Mutations in a nanobody directed at RlpA

The target was the probable endolytic peptidoglycan transglycosylase RlpA from the Cyanobacteriota/Melainabacteria group.

Target sequence, possibly a single domain: MHFSGAASWYGGKFNGRKTSDGTVFDEKNLTAAHRSLPFGTRLLVMNRKTGDSCVVKVNDRGPFVDGRVIDLSKAAAKQLNMIGSGVATVDCLVLDGQ

Starting nanobody, numbered sequentially like the target: EVQLVESGGGLVQAGESLRLSCAASGSTFNIEVMGWYRQPPGKQREGVAAINVKDRALYAESVKGRFAISKANAKNTVYLQMNSLRPEDTAVYYCKVEKNGRDYWGQGTQVTVSS

In silico complex, binder last:
Amino acid sequence: MHFSGAASWYGGKFNGRKTSDGTVFDEKNLTAAHRSLPFGTRLLVMNRKTGDSCVVKVNDRGPFVDGRVIDLSKAAAKQLNMIGSGVATVDCLVLDGQ
Amino acid sequence: EVQLVESGGGLVQAGESLRLSCAASGSTFNIEVMGWYRQPPGKQREGVAAINVKDRALYAESVKGRFAISKANAKNTVYLQMNSLRPEDTAVYYCKVEKNGRDYWGQGTQVTVSS
């Protein structure tokens, strides 16, 4: 499964809080929030402009804003070179069969 | 302990093609993603293309339609077919493998495209 759209990132004050899957959010881990993908789903995410990519694991729900398809941990956003912009257009491939 | 060896770089004229290869050896089980990055002269490294175990591929916008990533699973080898090369494609090209949450990098191969 492939999808694309705007991605943002979060960290800071959310660090140490429980995510929707009941684990503790750590902004240094490669994780993501998605509206409906099963928790534990792994995604290859590529920043469309820079070509940088990383593999993230879905452990949270959201974003619930029209046009935004995924929210990334700070570590993932760093690997995608999107910290400064705050938002990037991304392509995502579901790994492991969905 | 994955070792990566790139080959196939060189000097070509604009409009020509090159095919890069990257052979992975060592502990290659559970490789999840293989890909190519490049570093143009004086610029930051950028991603080019990536492919997963099911042969699904993603590309940077600047190379879509010109470059094709593929792999030969029996040889643990990933390829980058680069067509319609432009001077801005000049860079050192690096192979990357993602395994068990860790990145492994090759040493790079130079591609130079003259006008």

All structures and effects on binding described here were computed, and none was measured.

The first design combined Val33→Glu and Ala50→Val, and it came out far behind the starting nanobody in the prediction. Val33 in CDR1 had rested against the target's Leu44, while Ala50 in CDR2 had grazed target residues Leu44, Met46 and Ser53. The mutant could not be placed reliably. A charge beside leucine or extra bulk at position 50 could have been responsible, and the starting nanobody remained the working design.

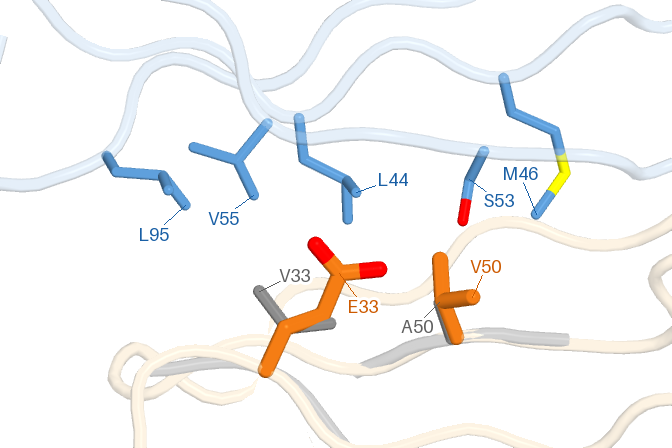
Val33→Glu and Ala50→Val overlaid on the earlier pose near target Leu44, Met46 and Ser53, with old side chains gray, new ones orange and target residues blue. In every panel, a dashed line is a polar contact in that particular model; the text counts only contacts that most of the models share.

Leu58→Pro with Tyr59→Asn, both in CDR2, was predicted to impair binding severely. Leu58 had nestled among the target's Leu44, Met46, Asp91 and Leu93, a largely hydrophobic patch on its strands, whereas Tyr59 had only brushed Met46. No dependable pose emerged. Proline may have cost both nonpolar contact and the local backbone shape, although its effect was not separated from that of asparagine.

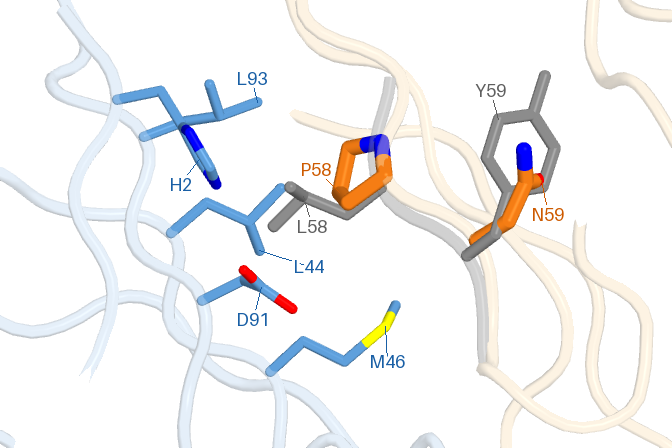
Leu58→Pro and Tyr59→Asn on the earlier pose, with target Leu44, Met46, Asp91 and Leu93.

A design with Asn52→Phe and Leu58→Ile was far inferior by the score. Asn52 in CDR2 had lain against the target's Leu95, and the mutant's position on the target was uncertain. Both new residues were hydrophobic, so shape was the likelier problem: phenylalanine is broad and rigid, and isoleucine branches closer to the backbone than leucine.

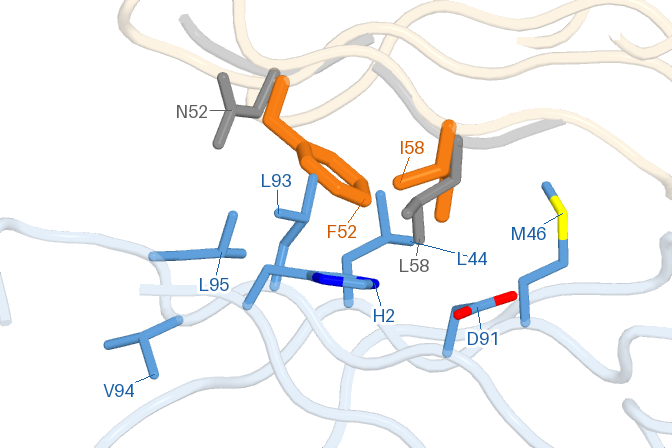
Asn52→Phe and Leu58→Ile on the earlier pose, with target Leu44, Met46, Leu93 and Leu95.

With Tyr59→Ile and Lys96→Phe, the nanobody was much less likely to bind, by the model. Tyr59 had made only glancing contact with the target's Met46, as had Lys96 in CDR3 with the target's Ser53. Such slight contacts did not explain why the model no longer settled on a pose.

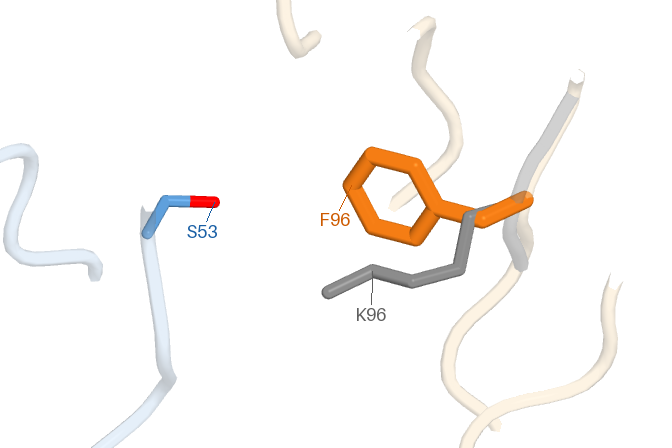
Lys96→Phe on the earlier pose, beside target Ser53.

The pairing of Arg56→Ile and Leu58→Val was predicted to bind more weakly. Arg56 in CDR2 had leaned on the target's Leu93, next to the patch covered by Leu58. Both replacements were shorter and branched near the backbone, so they may have fallen short of this surface, though the new pose was too uncertain to tell.

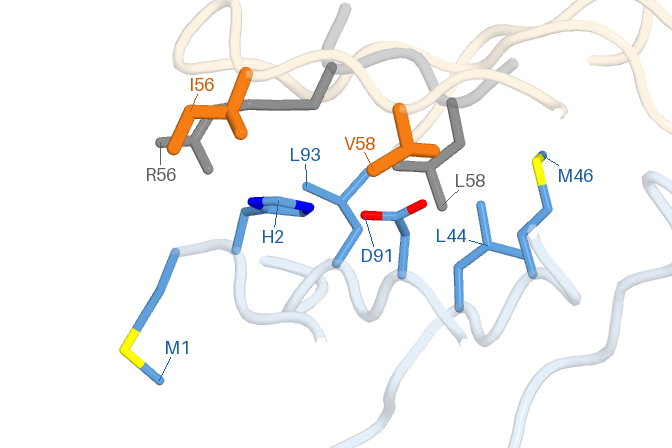
Arg56→Ile and Leu58→Val, with target Leu44, Met46, Asp91 and Leu93.

Lys54→Gln, a single mutation in CDR2, came out ahead in the prediction. Lysine had made no lasting contact with the target, whereas glutamine formed a hydrogen bond to Asp96 in a target loop. Although lysine carried the complementary charge, the shorter amide apparently suited the geometry better. This became the working design.

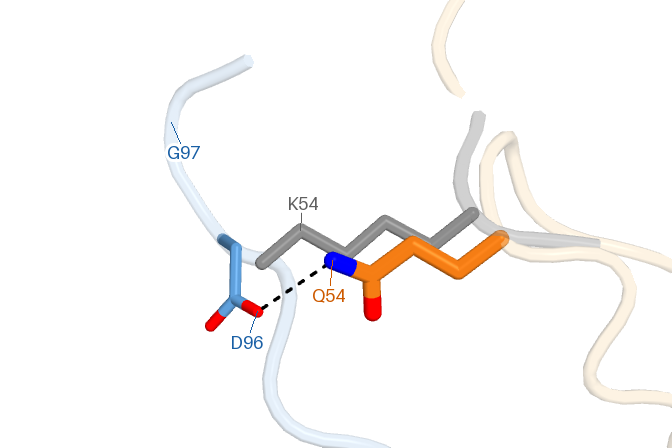
Lys54→Gln, with target Asp96 and Gly97.

Arg56→Phe was inferior to the new working design by the score. The ring lay against the target's Leu93, as arginine had, and the nanobody's Asn52 now reached that leucine too. The contacts did not account for the loss, but they showed that a more hydrophobic neighbor for Leu93 was not necessarily preferred.

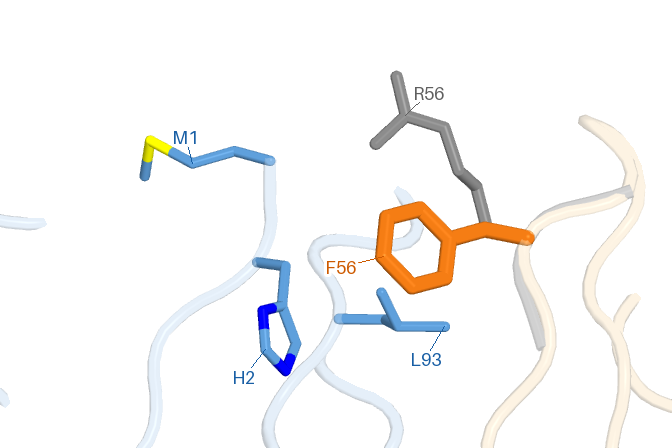
Arg56→Phe, with target Met1, His2 and Leu93.

Ala50→Tyr together with Gln54→Tyr was predicted to bind far more weakly, and no trustworthy pose was found. The pair removed the glutamine that had bonded to the target's Asp96 and put a large ring where alanine had just reached the target's Leu44, Met46 and Ser53. Crowding at position 50 was plausible, but either mutation could have contributed.

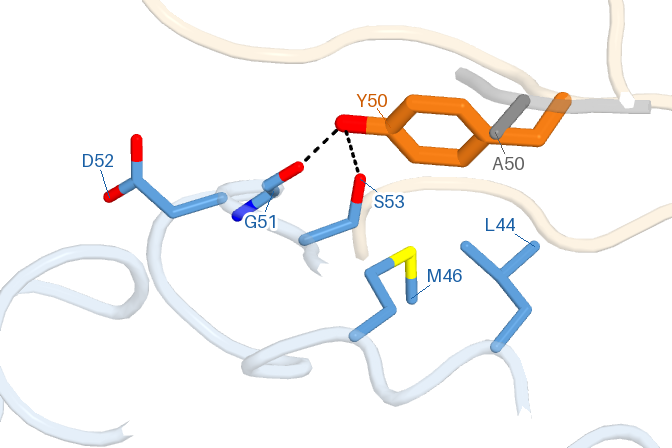
Ala50→Tyr, with target Leu44, Met46 and Ser53.

The next design, Ala50→Asp with Arg56→Lys, fell far behind in the prediction. Lysine preserved the charge of the arginine that had met the target's Leu93, but lacked its flat guanidinium group. Aspartate brought a carboxylate toward the target's Leu44 and Met46, which could offer little in return for the water it would shed. With the pose unresolved, neither explanation could be confirmed.

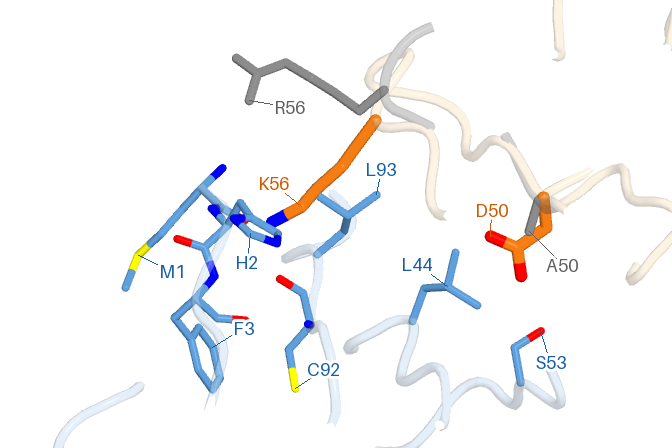
Ala50→Asp and Arg56→Lys on the earlier pose, with target Leu44, Ser53 and Leu93.

Asn52→Arg left the nanobody less likely to bind, by the model. Arginine kept the contact with the target's Leu95 and added a hydrogen bond to the backbone of the target's Val94. That bond may not have repaid the cost of confining a long, charged side chain among nonpolar residues.

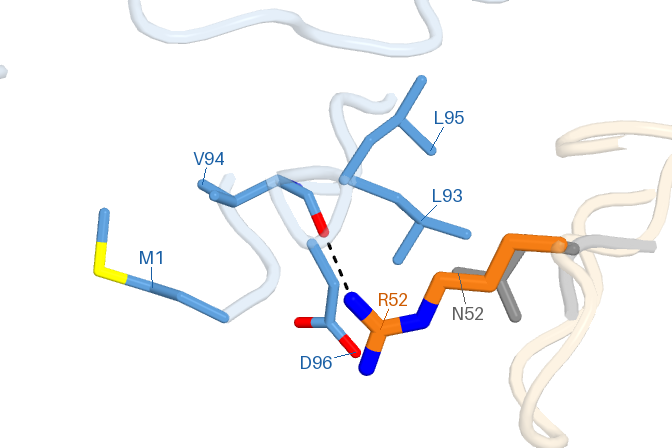
Asn52→Arg, with target Leu93, Val94 and Leu95.

Glu32→Asp combined with Asn52→Leu was predicted to improve binding. In CDR1, the shorter Asp32 preserved glutamate's salt bridge to the target's Arg42 and also settled against the target's Leu95. Leu52 extended asparagine's contact with Leu95 to the target's Leu44 and Leu93, as suited a medium-sized aliphatic residue among leucines. The mutations shared the credit, and both joined Gln54 in the working design.

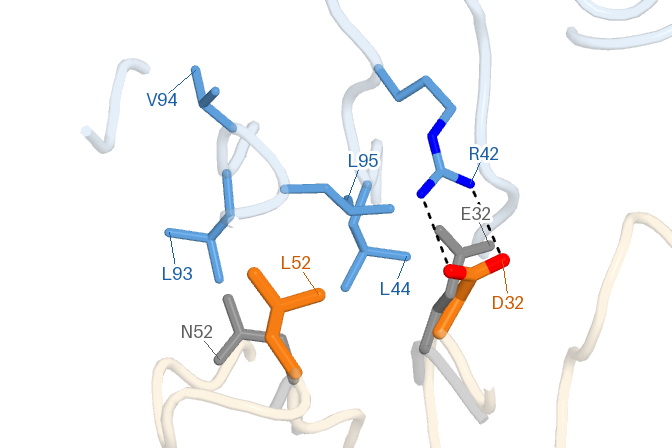
Glu32→Asp and Asn52→Leu, with target Arg42, Leu44, Leu93 and Leu95.

Gly101→Asp in CDR3 was markedly inferior by the score. Glycine had had no persistent contact with the target, yet the mutant lacked a well-defined pose. The contacts offered no explanation, though replacing glycine can alter the conformations open to a loop.

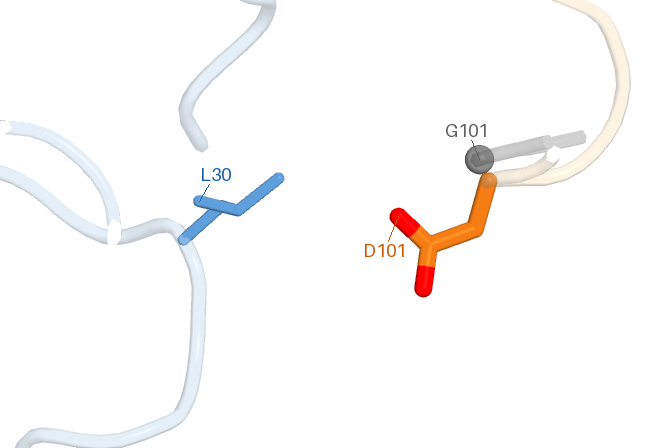
Gly101→Asp on the earlier pose, with target Leu30.

For Ala57→Thr in CDR2, the model predicted much weaker binding. Alanine had only skimmed the target's Leu93, and the threonine mutant could not be positioned with confidence. A branched side chain may have disturbed the neighboring Arg56 and Leu58, both of which had engaged that same leucine.

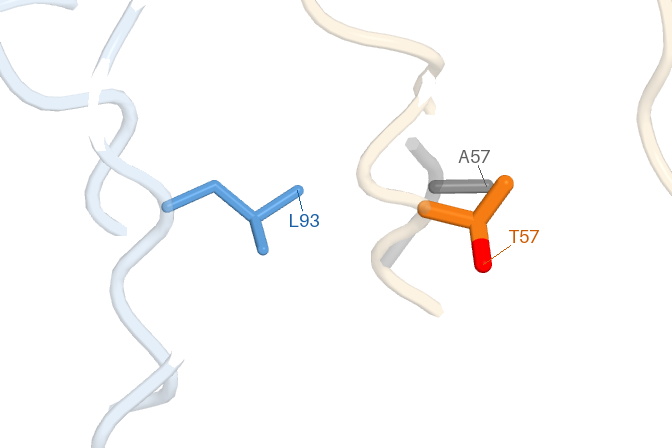
Ala57→Thr on the earlier pose, beside target Leu93.

Ala50→Glu, made alone, was predicted to impair binding greatly. Alanine's light contact with the target's Leu44, Met46 and Ser53 gave way to an uncertain pose. This design isolated position 50, where valine, tyrosine and aspartate had each accompanied a large loss. All were bigger than alanine, which suggested limited room, with charge perhaps an added burden.

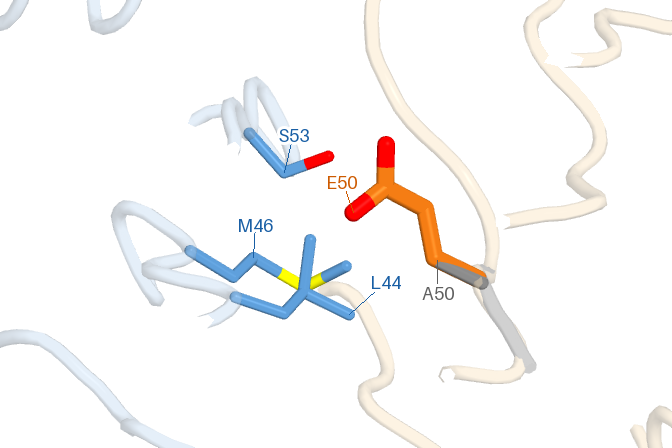
Ala50→Glu on the earlier pose, with target Leu44, Met46 and Ser53.

Asp32→Asn with Glu98→Phe came out far behind in the prediction, with no reliable pose. Asparagine lacked the charge with which Asp32 had paired with the target's Arg42. Glu98 in CDR3 had only brushed the target's Cys54 and Val55, so losing the salt bridge was the more evident cost, though the ring's part was unknown.

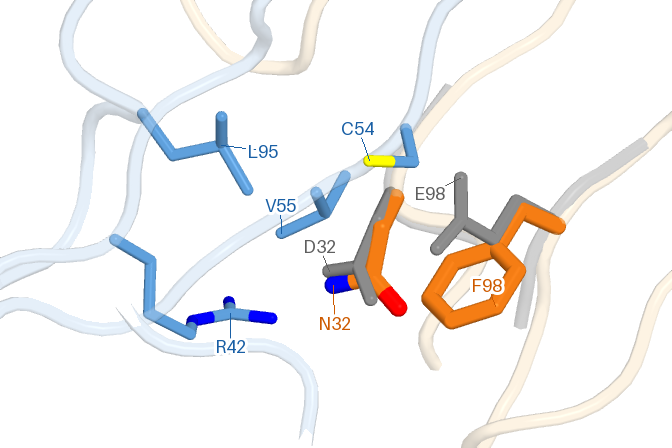
Asp32→Asn and Glu98→Phe on the earlier pose, with target Arg42, Cys54, Val55 and Leu95.

A design carrying Glu98→Tyr and Gly101→Asp was superior by the score. Tyrosine sat firmly against the target's Val55, a nonpolar partner better suited to a ring than to glutamate, and Asp101 made light contact with the target's Arg42. Because Gly101→Asp alone had fared so poorly in the same background, Tyr98 appeared to make the difference, though it was never tried without Asp101. Both entered the working design.

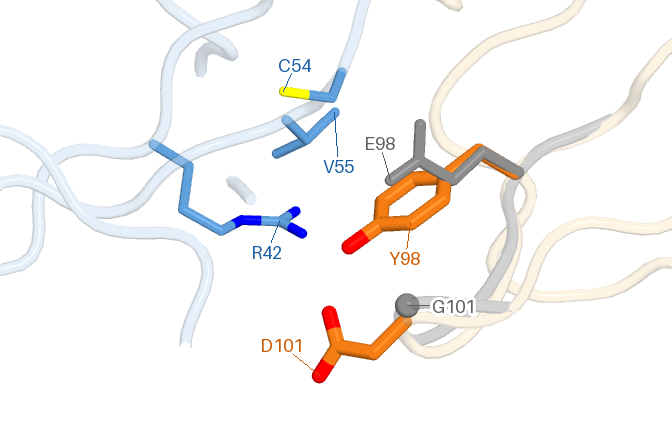
Glu98→Tyr and Gly101→Asp, with target Arg42, Cys54 and Val55.

Asp32→Asn with Tyr98→Phe was predicted to bind more weakly. Phenylalanine maintained the contact with the target's Val55, but Asn32 lost the salt bridge and only grazed the target's Arg42 and Leu95. This pointed to the missing charge, without excluding a role for the tyrosine hydroxyl. The earlier design with Asn32 and Phe98 had differed only in having Gly101 and had lacked a clear pose, so Asp101 may have helped when position 98 was aromatic.

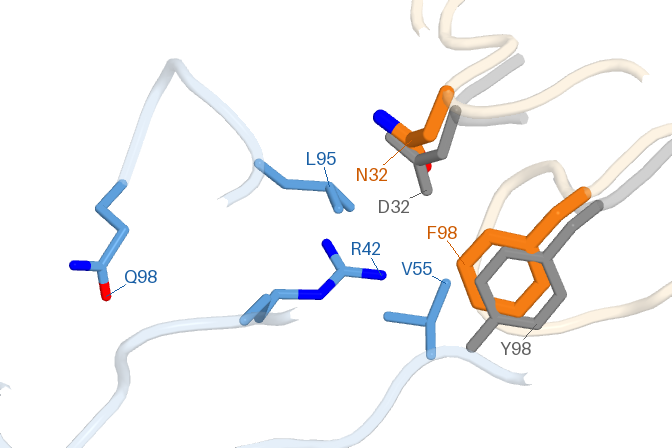
Asp32→Asn and Tyr98→Phe, with target Arg42, Val55 and Leu95.

The best design overall carried Glu32→Asp, Asn52→Leu, Lys54→Gln, Glu98→Tyr and Gly101→Asp. It came out far ahead of the starting nanobody in the prediction, and its interface was modelled with confidence.

Final sequence: EVQLVESGGGLVQAGESLRLSCAASGSTFNIDVMGWYRQPPGKQREGVAAILVQDRALYAESVKGRFAISKANAKNTVYLQMNSLRPEDTAVYYCKVYKNDRDYWGQGTQVTVSS

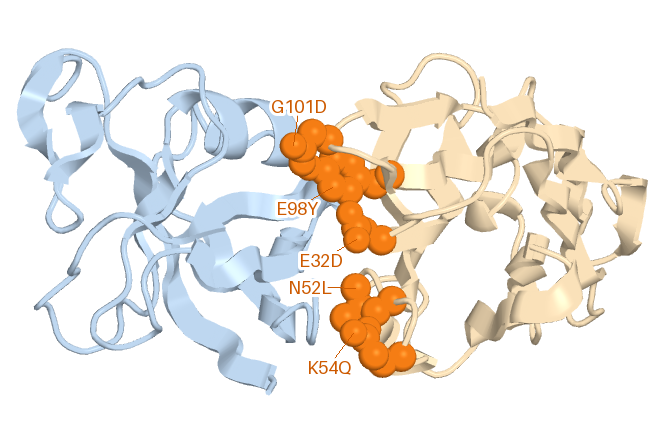
The final complex, with the target pale blue, the nanobody pale orange and side chains that differ from the start as orange spheres.

The predictions favored a binder that covered the target's Leu44, Met46, Leu93 and Leu95 with closely fitting aliphatic side chains, supplied by the nanobody's Val33, Leu52 and Leu58, with Arg56 alongside Leu93. They also favored an acid at position 32, facing the target's Arg42, and tyrosine at 98, against the target's Val55, accompanied by Asp101. Glutamine was preferred to lysine at 54, although its hydrogen bond was not among the final design's main contacts.

Framework residues, which were never varied, completed the modelled interface. The nanobody's Tyr37 lay against the target's Asp52 and hydrogen-bonded to the backbone of the target's Ser53. Its Gly47 and Glu61 formed backbone hydrogen bonds with the target's Thr50 and Arg48, respectively.

The predictions argued against enlarging the nanobody's Ala50 or Ala57, placing arginine at 52 or phenylalanine at 56, and introducing Asp101 alone. Designs that replaced Leu58 or neutralized Asp32 also lost ground, though always with a second mutation present. Overall, the model favored medium-sized nonpolar residues over the target's leucines, small residues at the tight spots beside them, and a negative charge facing the target's Arg42.